# Swaps in an antibody Fv against a Pseudomonas DUF2508 family protein

The target is a DUF2508 family protein from Pseudomonas: MSRTERINRELAHNARLFAEADRLDVQAYELLNTDHVDDDRLALFSQAKQLANEKYLEARNDWLRIKQLMDRGD

The starting Fv, with heavy (H:) and light (L:) chains each numbered sequentially: VH: QVQLQESGPGLVKPSETLSLTCTVSGFSVSVYYLHWVRQAPGKGLEWLGVIYSDGDTDYNTPFTSRLTISVDTSKNQFSLKLSSVTAADTAVYYCARENADSFDHWGQGTLVTVSS VL: EIVLTQSPDFQSVTPKEKVTITCRASQSVSVGLHWYQQKPDQSPKLLIKHIKTLESGIPSRFSGSGSGTDFTLTINSLEAEDAATYYCQQSLDYPWTFGQGTKLEIK

The predicted pose of the binder on its target:
């Protein structure tokens, strides 16, 4: 497997992490899609938003590793 | 809460296939990179391989011909098969979850002994 | 393959002292260097990720430093519960590799 093929495989895997982060974010905001938002609903939203943010951070840090592989000198 | 648990036979005969399953809870196997790591008795940690969220895999070089990692999304499990085992494959086997290139959760480990 | 060499292999230390463990990489691993603690008969536990970021729930007496090829795990004011084997791990490139381990005992 060439270095370029390896990097492209890693970027494709990374794109799936970002897609999951986006899915979690949408799911979190769906908790607020109601006429009555009480304190229990806000707590559920806060927990769901934290999960989405953690996945974004994971995806970003994975991307930074891949970028470091791309930037590695000959 | 995030948990991983290894299961499988603790004794495997030489030349046969070592087969382990990692059952996870608190997250979906389809959205994390998942790894197998082993530790021979009294020795250090050895990375075996990873399965990605799309089912793609990467294996440590000595294991490329003998190792298969697979995932079963419906059971929320991923598995290890190591063929043609010898005494050198005796180790504690861990499954581990990757979070941004480090292992944030590990199973408790299961000892597999390769012996006649 | 990136080789990680830890030093020392073994250290016997007095409680409340400062402990330093080093990890040297055979080539630069950038920020992809992590530290794990393994107590006897237990699985490894992540302590520090990306050189210096403390994992949630880990006591602040643990810290990490270094760059490029030379990295250090520091335990300020050692506690008895810190008796364990410590491993560094690199994640820059496959195969991912671990250092050989550093075993700490309490005097």
């Amino acid at each position: 497997m060439s270095r370029t093929e390896r990097i492209n495989r890693e970027l494709a895997h990374n794109a799936r992490l970002f897609a999951e982060a986006d899915r979690l974010d949408v799911q979190a905001y769906e908790l607020l899609n109601t006429d009555h938002v009480d304190d229990d609903r806000l707590a559920l939203f806060s927990q769901a938003k934290q999960l989405a943010n953690e996945k974004y951070l994971e995806a970003r840090n994975d991307w930074l590793r891949i970028k470091q592989l791309m930037d590695r000198g000959d | 809460q995030v948990q991983l648990q290894e299961s499988g036979p603790g004794l495997v005969k030489p030349s046969e296939t070592l087969s382990l399953t990692c059952t996870v809870s608190g997250f979906s196997v389809s959205v994390y990179y998942l790894h197998w790591v082993r530790q021979a008795p009294g020795k250090g940690l050895e990375w075996l391989g990873v399965i990605y969220s799309d089912g793609d895999t990467d294996y440590n070089t000595p294991f490329t011909s003998r190792l298969t990692i697979s995932v079963d999304t419906s059971k929320n499990q991923f598995s290890l098969k190591l063929s043609s085992v010898t005494a050198a494959d005796t180790a504690v086997y861990y499954c581990a979850r990757e979070n941004a290139d480090s292992f944030d959760h590990w199973g408790q480990g299961t000892l597999v002994t390769v012996s006649s | 393959e990136i080789v990680l060499t830890q030093s020392p292999d073994f250290q016997s230390v007095t409680p409340k002292e400062k402990v330093t463990i080093t990890c040297r990489a055979s080539q630069s691993v950038s920020v992809g260097l992590h530290w794990y603690q393994q107590k006897p008969d237990q699985s490894p536990k992540l302590l520090i990720k990306h050189i210096k970021t403390l994992e949630s729930g880990i006591p602040s007496r643990f810290s990490g430093s270094g760059s490029g090829t030379d990295f250090t795990l520091t335990i300020n004011s050692l506690e008895a519960e810190d008796a364990a084997t410590y491993y560094c791990q690199q994640s820059l490139d496959y195969p991912w590799t671990f250092g050989q381990g550093t075993k700490l005992e309490i005097k």

Nothing here is measured: all structures and effects on binding are computed predictions.

## Step 1: L:H50Y

Were the binder to carry L:H50Y, how would it fare against the template, the best design so far?

Far worse, by prediction, so the starting design remains the template. L:His50 in CDR-L2 rests against target Asn61. With tyrosine there, the model cannot place the binder reliably. The longer ring may not fit where histidine does.

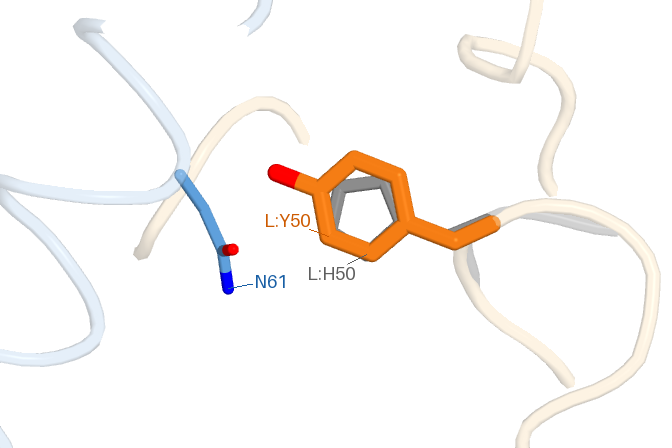
L:H50Y overlaid on the template's pose near target Asn61, with the old side chain gray, the new one orange and the target's residues blue. Here and below, any dashes link polar atoms that lie close in one sampled model; the discussion ignores those that don't recur across predictions.

## Step 2: L:Y94S

Up, down or flat: where does L:Y94S send predicted binding?

Sharply down. L:Tyr94 in CDR-L3 lies against target Arg6, and the serine variant has no dependable modelled arrangement. An aromatic ring offers arginine a broad surface, which serine is probably too small to replace.

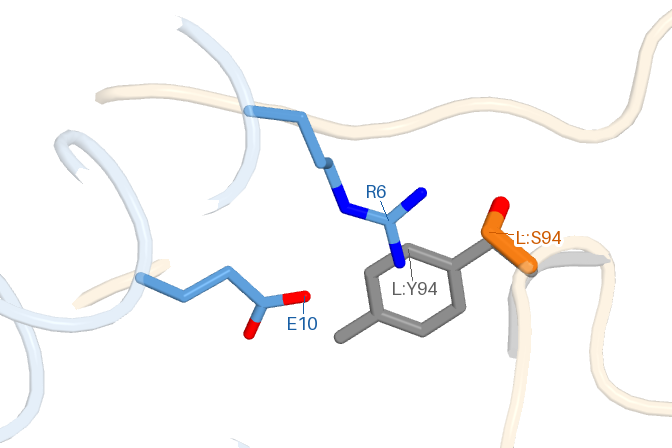
L:Y94S overlaid on the template's pose, with target Arg6 and Glu10.

## Step 3: H:A100N

Should H:A100N count as a gain in binding?

No, a large loss is predicted. H:Ala100 in CDR-H3 tucks against target Glu58 and Asn61, about a helical turn apart. The variant's placement is uncertain, but a spot suited to a methyl group may lack room for a polar amide.

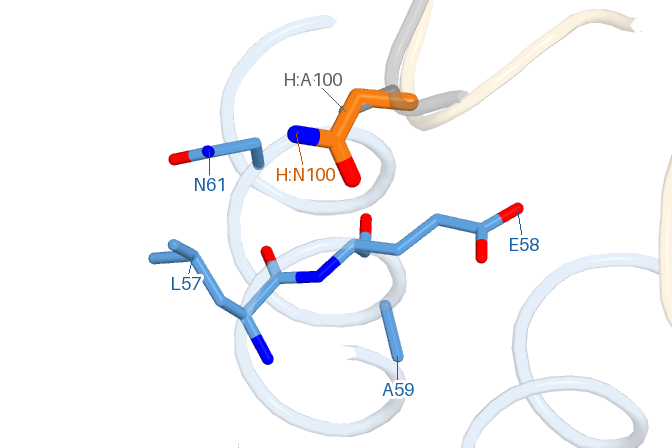
H:A100N overlaid on the template's pose, with target Leu57, Glu58, Ala59 and Asn61.

## Step 4: L:V31F

Does L:V31F make a better, worse or equivalent binder?

A far better one, as computed. L:Val31 in CDR-L1 makes no lasting contact with the target, whereas phenylalanine reaches target Leu64, Arg65 and Gln68. The ring probably helps by covering the leucine and the nonpolar stretches of the other side chains, all on one helical face. This variant becomes the template.

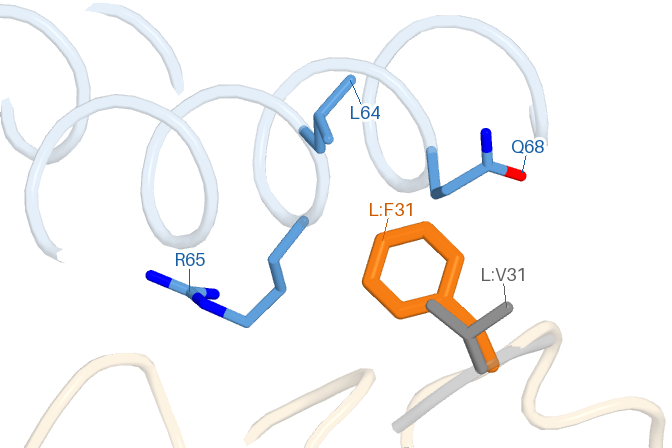
L:V31F with target Leu64, Arg65 and Gln68.

## Step 5: L:Y94S alongside L:Phe31

On the new template, does L:Y94S help, hurt or make no difference?

It hurts predicted binding. This time the complex can be modelled, and serine only grazes target Arg6, against which tyrosine had packed. The salt bridge from H:Asp58 to target Arg9 also disappears, suggesting that the ring helps steady nearby heavy-chain contacts. L:Tyr94 stays.

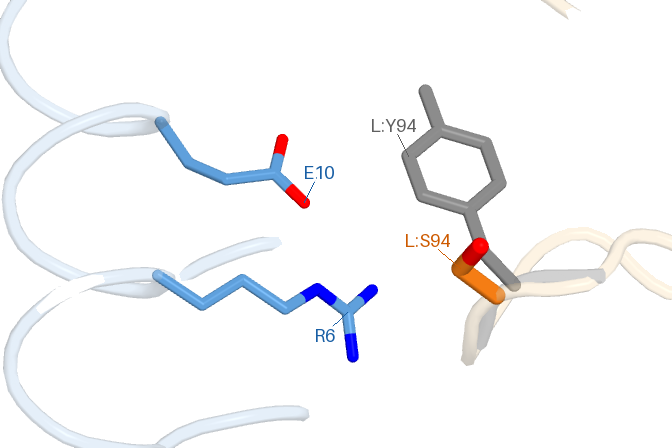
L:Y94S with target Arg6 and Glu10.

## Step 6: L:L92V

Is the L:L92V version a better binder than the template?

No, it is expected to be much poorer. L:Leu92 in CDR-L3 touches target Gln68 and Arg72, while valine keeps only Arg72. Both side chains are hydrophobic, so the likely difference is reach or shape: valine is shorter and branches closer to the backbone.

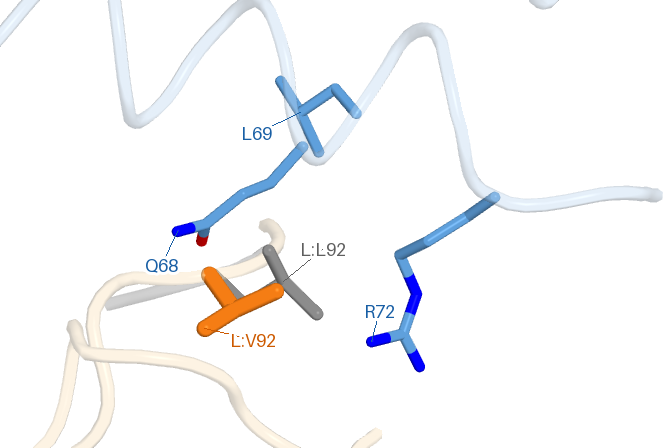
L:L92V with target Gln68, Leu69 and Arg72.

## Step 7: H:D56T

How would a binder carrying H:D56T compare with the template?

It is predicted to fare far worse. H:Asp56 in CDR-H2 forms a salt bridge with target Arg9, and both hydrogen-bonds to and rests on target His13. No trustworthy complex emerges with threonine. Its hydroxyl can still hydrogen-bond, so the missing negative charge is a plausible cause.

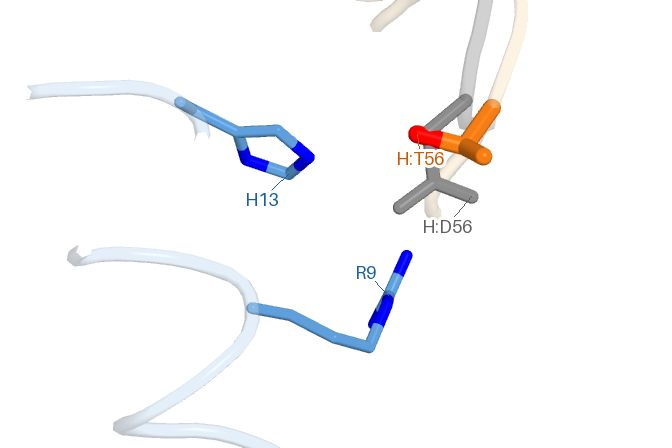
H:D56T overlaid on the template's pose, with target Arg9 and His13.

## Step 8: H:Y52L

Does binding go up, go down or stay flat with H:Y52L?

Far down, in the prediction. H:Tyr52 in CDR-H2 leans on target His13, and leucine leaves the binder's position unresolved. Leucine keeps hydrophobic bulk but has neither the flat ring nor the hydroxyl, and either could matter beside a histidine.

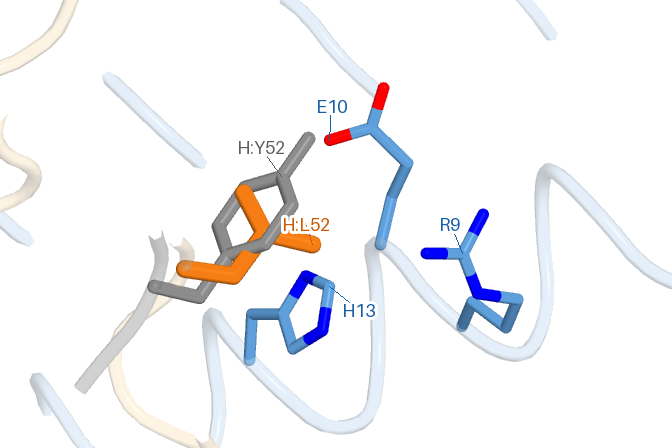
H:Y52L overlaid on the template's pose, with target Arg9, Glu10 and His13.

## Step 9: L:D93T

Is L:D93T a swap that gains binding?

No, it loses heavily in the model. In the template, L:Asp93 of CDR-L3 makes salt bridges with target Arg6 and Arg72 and touches Leu69. The variant cannot be positioned with confidence, possibly because neutral threonine cannot balance those arginines.

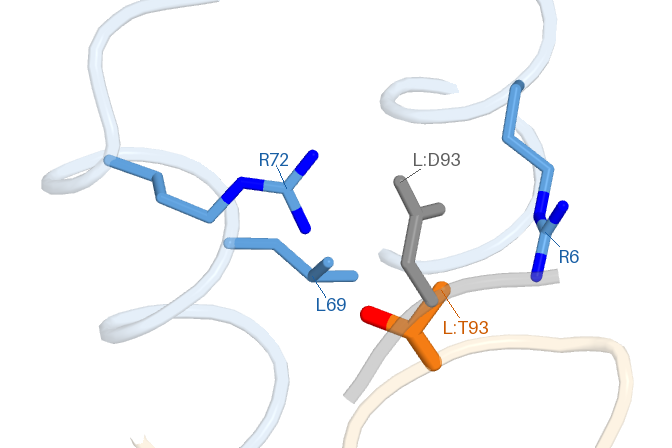
L:D93T with target Arg6, Leu69 and Arg72.

## Step 10: L:D93S

How about L:D93S: better, worse or equivalent?

Far worse in predicted binding, again without a reliable arrangement. Serine lacks threonine's branch, so crowding alone is unlikely to explain both results. Both swaps remove the carboxylate that pairs with target Arg6 and Arg72, which points to charge. The template keeps L:Asp93.

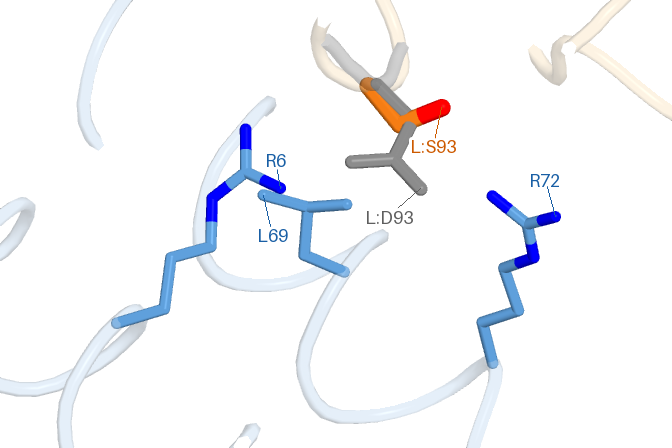
L:D93S overlaid on the template's pose, with target Arg6, Leu69 and Arg72.

## Step 11: H:Y52H

Is H:Y52H helpful, harmful or neutral?

Very harmful to predicted binding. Histidine keeps an aromatic ring where H:Tyr52 meets target His13, yet the model settles on no convincing complex. Taken with the leucine result, this suggests that the position needs tyrosine's larger ring or its hydroxyl, beyond simply being aromatic or hydrophobic.

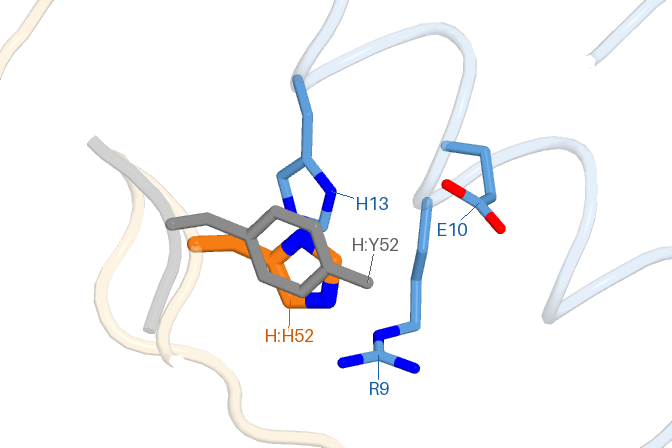
H:Y52H overlaid on the template's pose, with target Arg9, Glu10 and His13.

## Step 12: L:G32L

Would the L:G32L version bind better than the template?

Yes, it is predicted to be the better binder. L:Gly32 in CDR-L1 has no side chain and no consistent contact with the target. Leucine settles against target Arg65 and Gln68, probably extending the surface covered by neighboring L:Phe31. The template now carries both L:V31F and L:G32L.

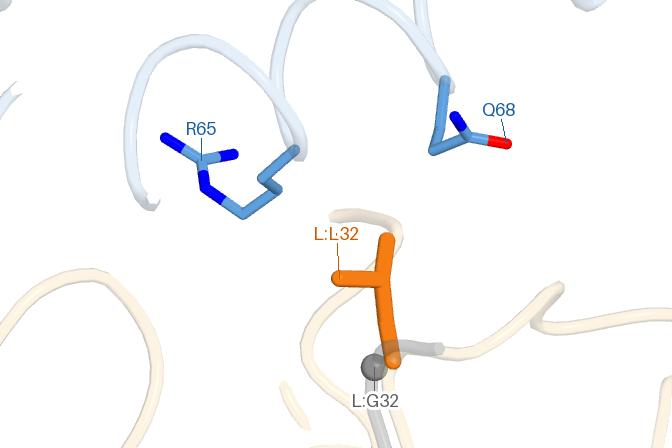
L:G32L with target Arg65 and Gln68.

## Step 13: H:V31K

If the binder carried H:V31K, how would it fare?

Far worse than the template, the model predicts. H:Val31 in CDR-H1 sits against target Glu20, and its backbone hydrogen-bonds to target Lys55. Lysine could in principle pair with the glutamate, but no clear binding geometry results. Its length, or repulsion from target Lys55, may outweigh that attraction.

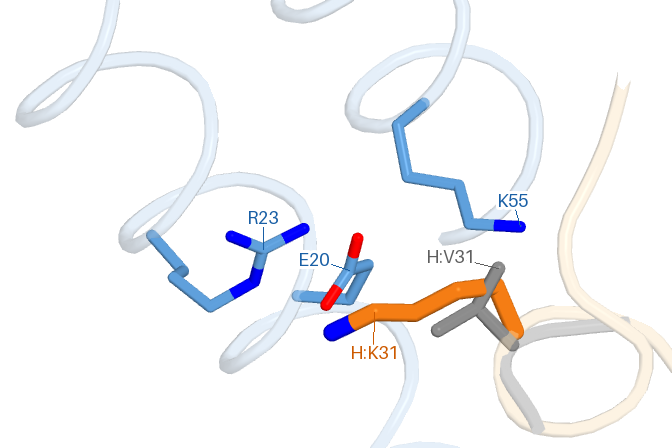
H:V31K overlaid on the template's pose, with target Glu20, Arg23 and Lys55.

## Step 14: L:F31Y

Should L:F31Y be considered a gain in binding?

No, the computed loss is large. L:Phe31 now lies against target Leu64 and Gln68, and adding just a hydroxyl leaves the complex in doubt. Since phenylalanine also outdoes valine, the site seems to reward a large nonpolar group. The hydroxyl may crowd the helix or be buried without a partner.

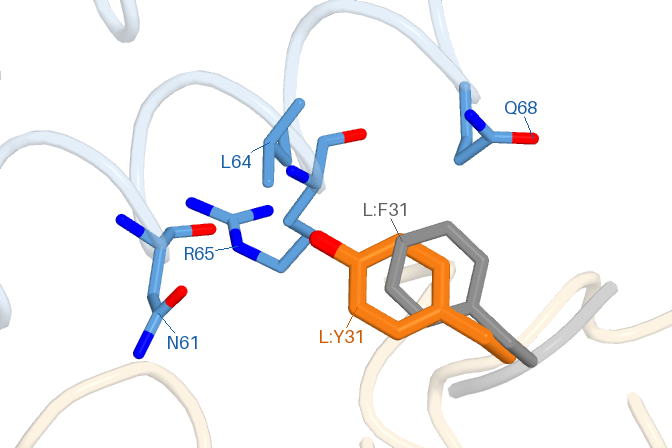
L:F31Y overlaid on the template's pose, with target Asn61, Leu64, Arg65 and Gln68.

## Step 15: H:S53R

Up, down or flat: what does H:S53R do to predicted binding?

Steeply down. H:Ser53 in CDR-H2 hydrogen-bonds to target Arg16, while the variant has no secure placement. A long, positive side chain beside the target's own arginine probably brings repulsion, crowding or both.

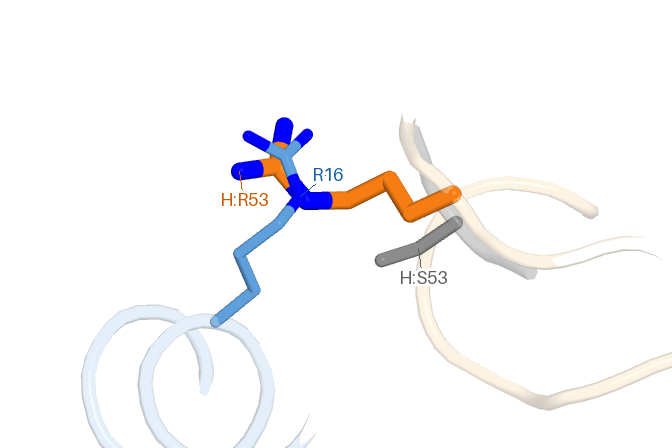
H:S53R overlaid on the template's pose, with target Arg16.

## The design with L:V31F and L:G32L

The best design of the series carries these two swaps: VH: QVQLQESGPGLVKPSETLSLTCTVSGFSVSVYYLHWVRQAPGKGLEWLGVIYSDGDTDYNTPFTSRLTISVDTSKNQFSLKLSSVTAADTAVYYCARENADSFDHWGQGTLVTVSS VL: EIVLTQSPDFQSVTPKEKVTITCRASQSVSFLLHWYQQKPDQSPKLLIKHIKTLESGIPSRFSGSGSGTDFTLTINSLEAEDAATYYCQQSLDYPWTFGQGTKLEIK

It is predicted to bind far better than the start, with moderate confidence in the modelled interface.

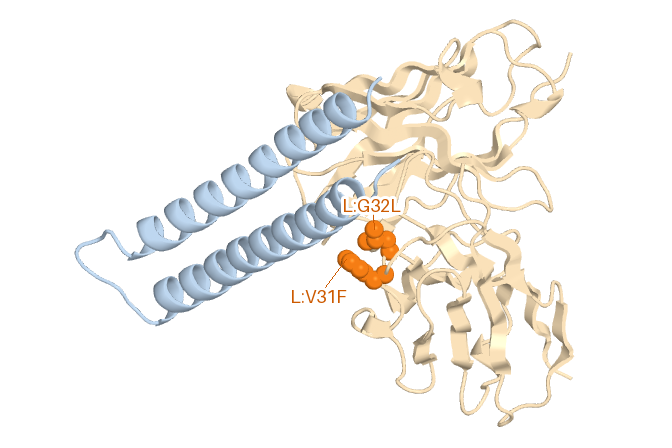
The whole final complex, with the target pale blue, the binder pale orange and the side chains from L:V31F and L:G32L as orange spheres.

## What does this target want from a binder?

The predictions favor sizeable nonpolar side chains along the target helix bearing Leu64, Arg65 and Gln68, supplied by L:Phe31, L:Leu32 and L:Leu92. Both gains come from adding such bulk at CDR-L1 positions that had no stable contact.

They also favor acids and tyrosines around the target's Arg6, Arg9 and His13. L:Asp93 and L:Tyr94 meet Arg6, H:Asp56 links Arg9 and His13, and H:Tyr52 lies against His13. Elsewhere, the more compact of the residues compared does better: H:Val31, H:Ser53, H:Ala100 and L:His50.

The predictions disfavor neutralizing those aspartates, shrinking those tyrosines or L:Leu92, and adding long positive side chains near target Arg16 or Lys55. They likewise disfavor asparagine in place of H:Ala100, and tyrosine in place of L:His50 or L:Phe31. Most of these variants yield no reliable structure, so the reasons for their losses remain inferences.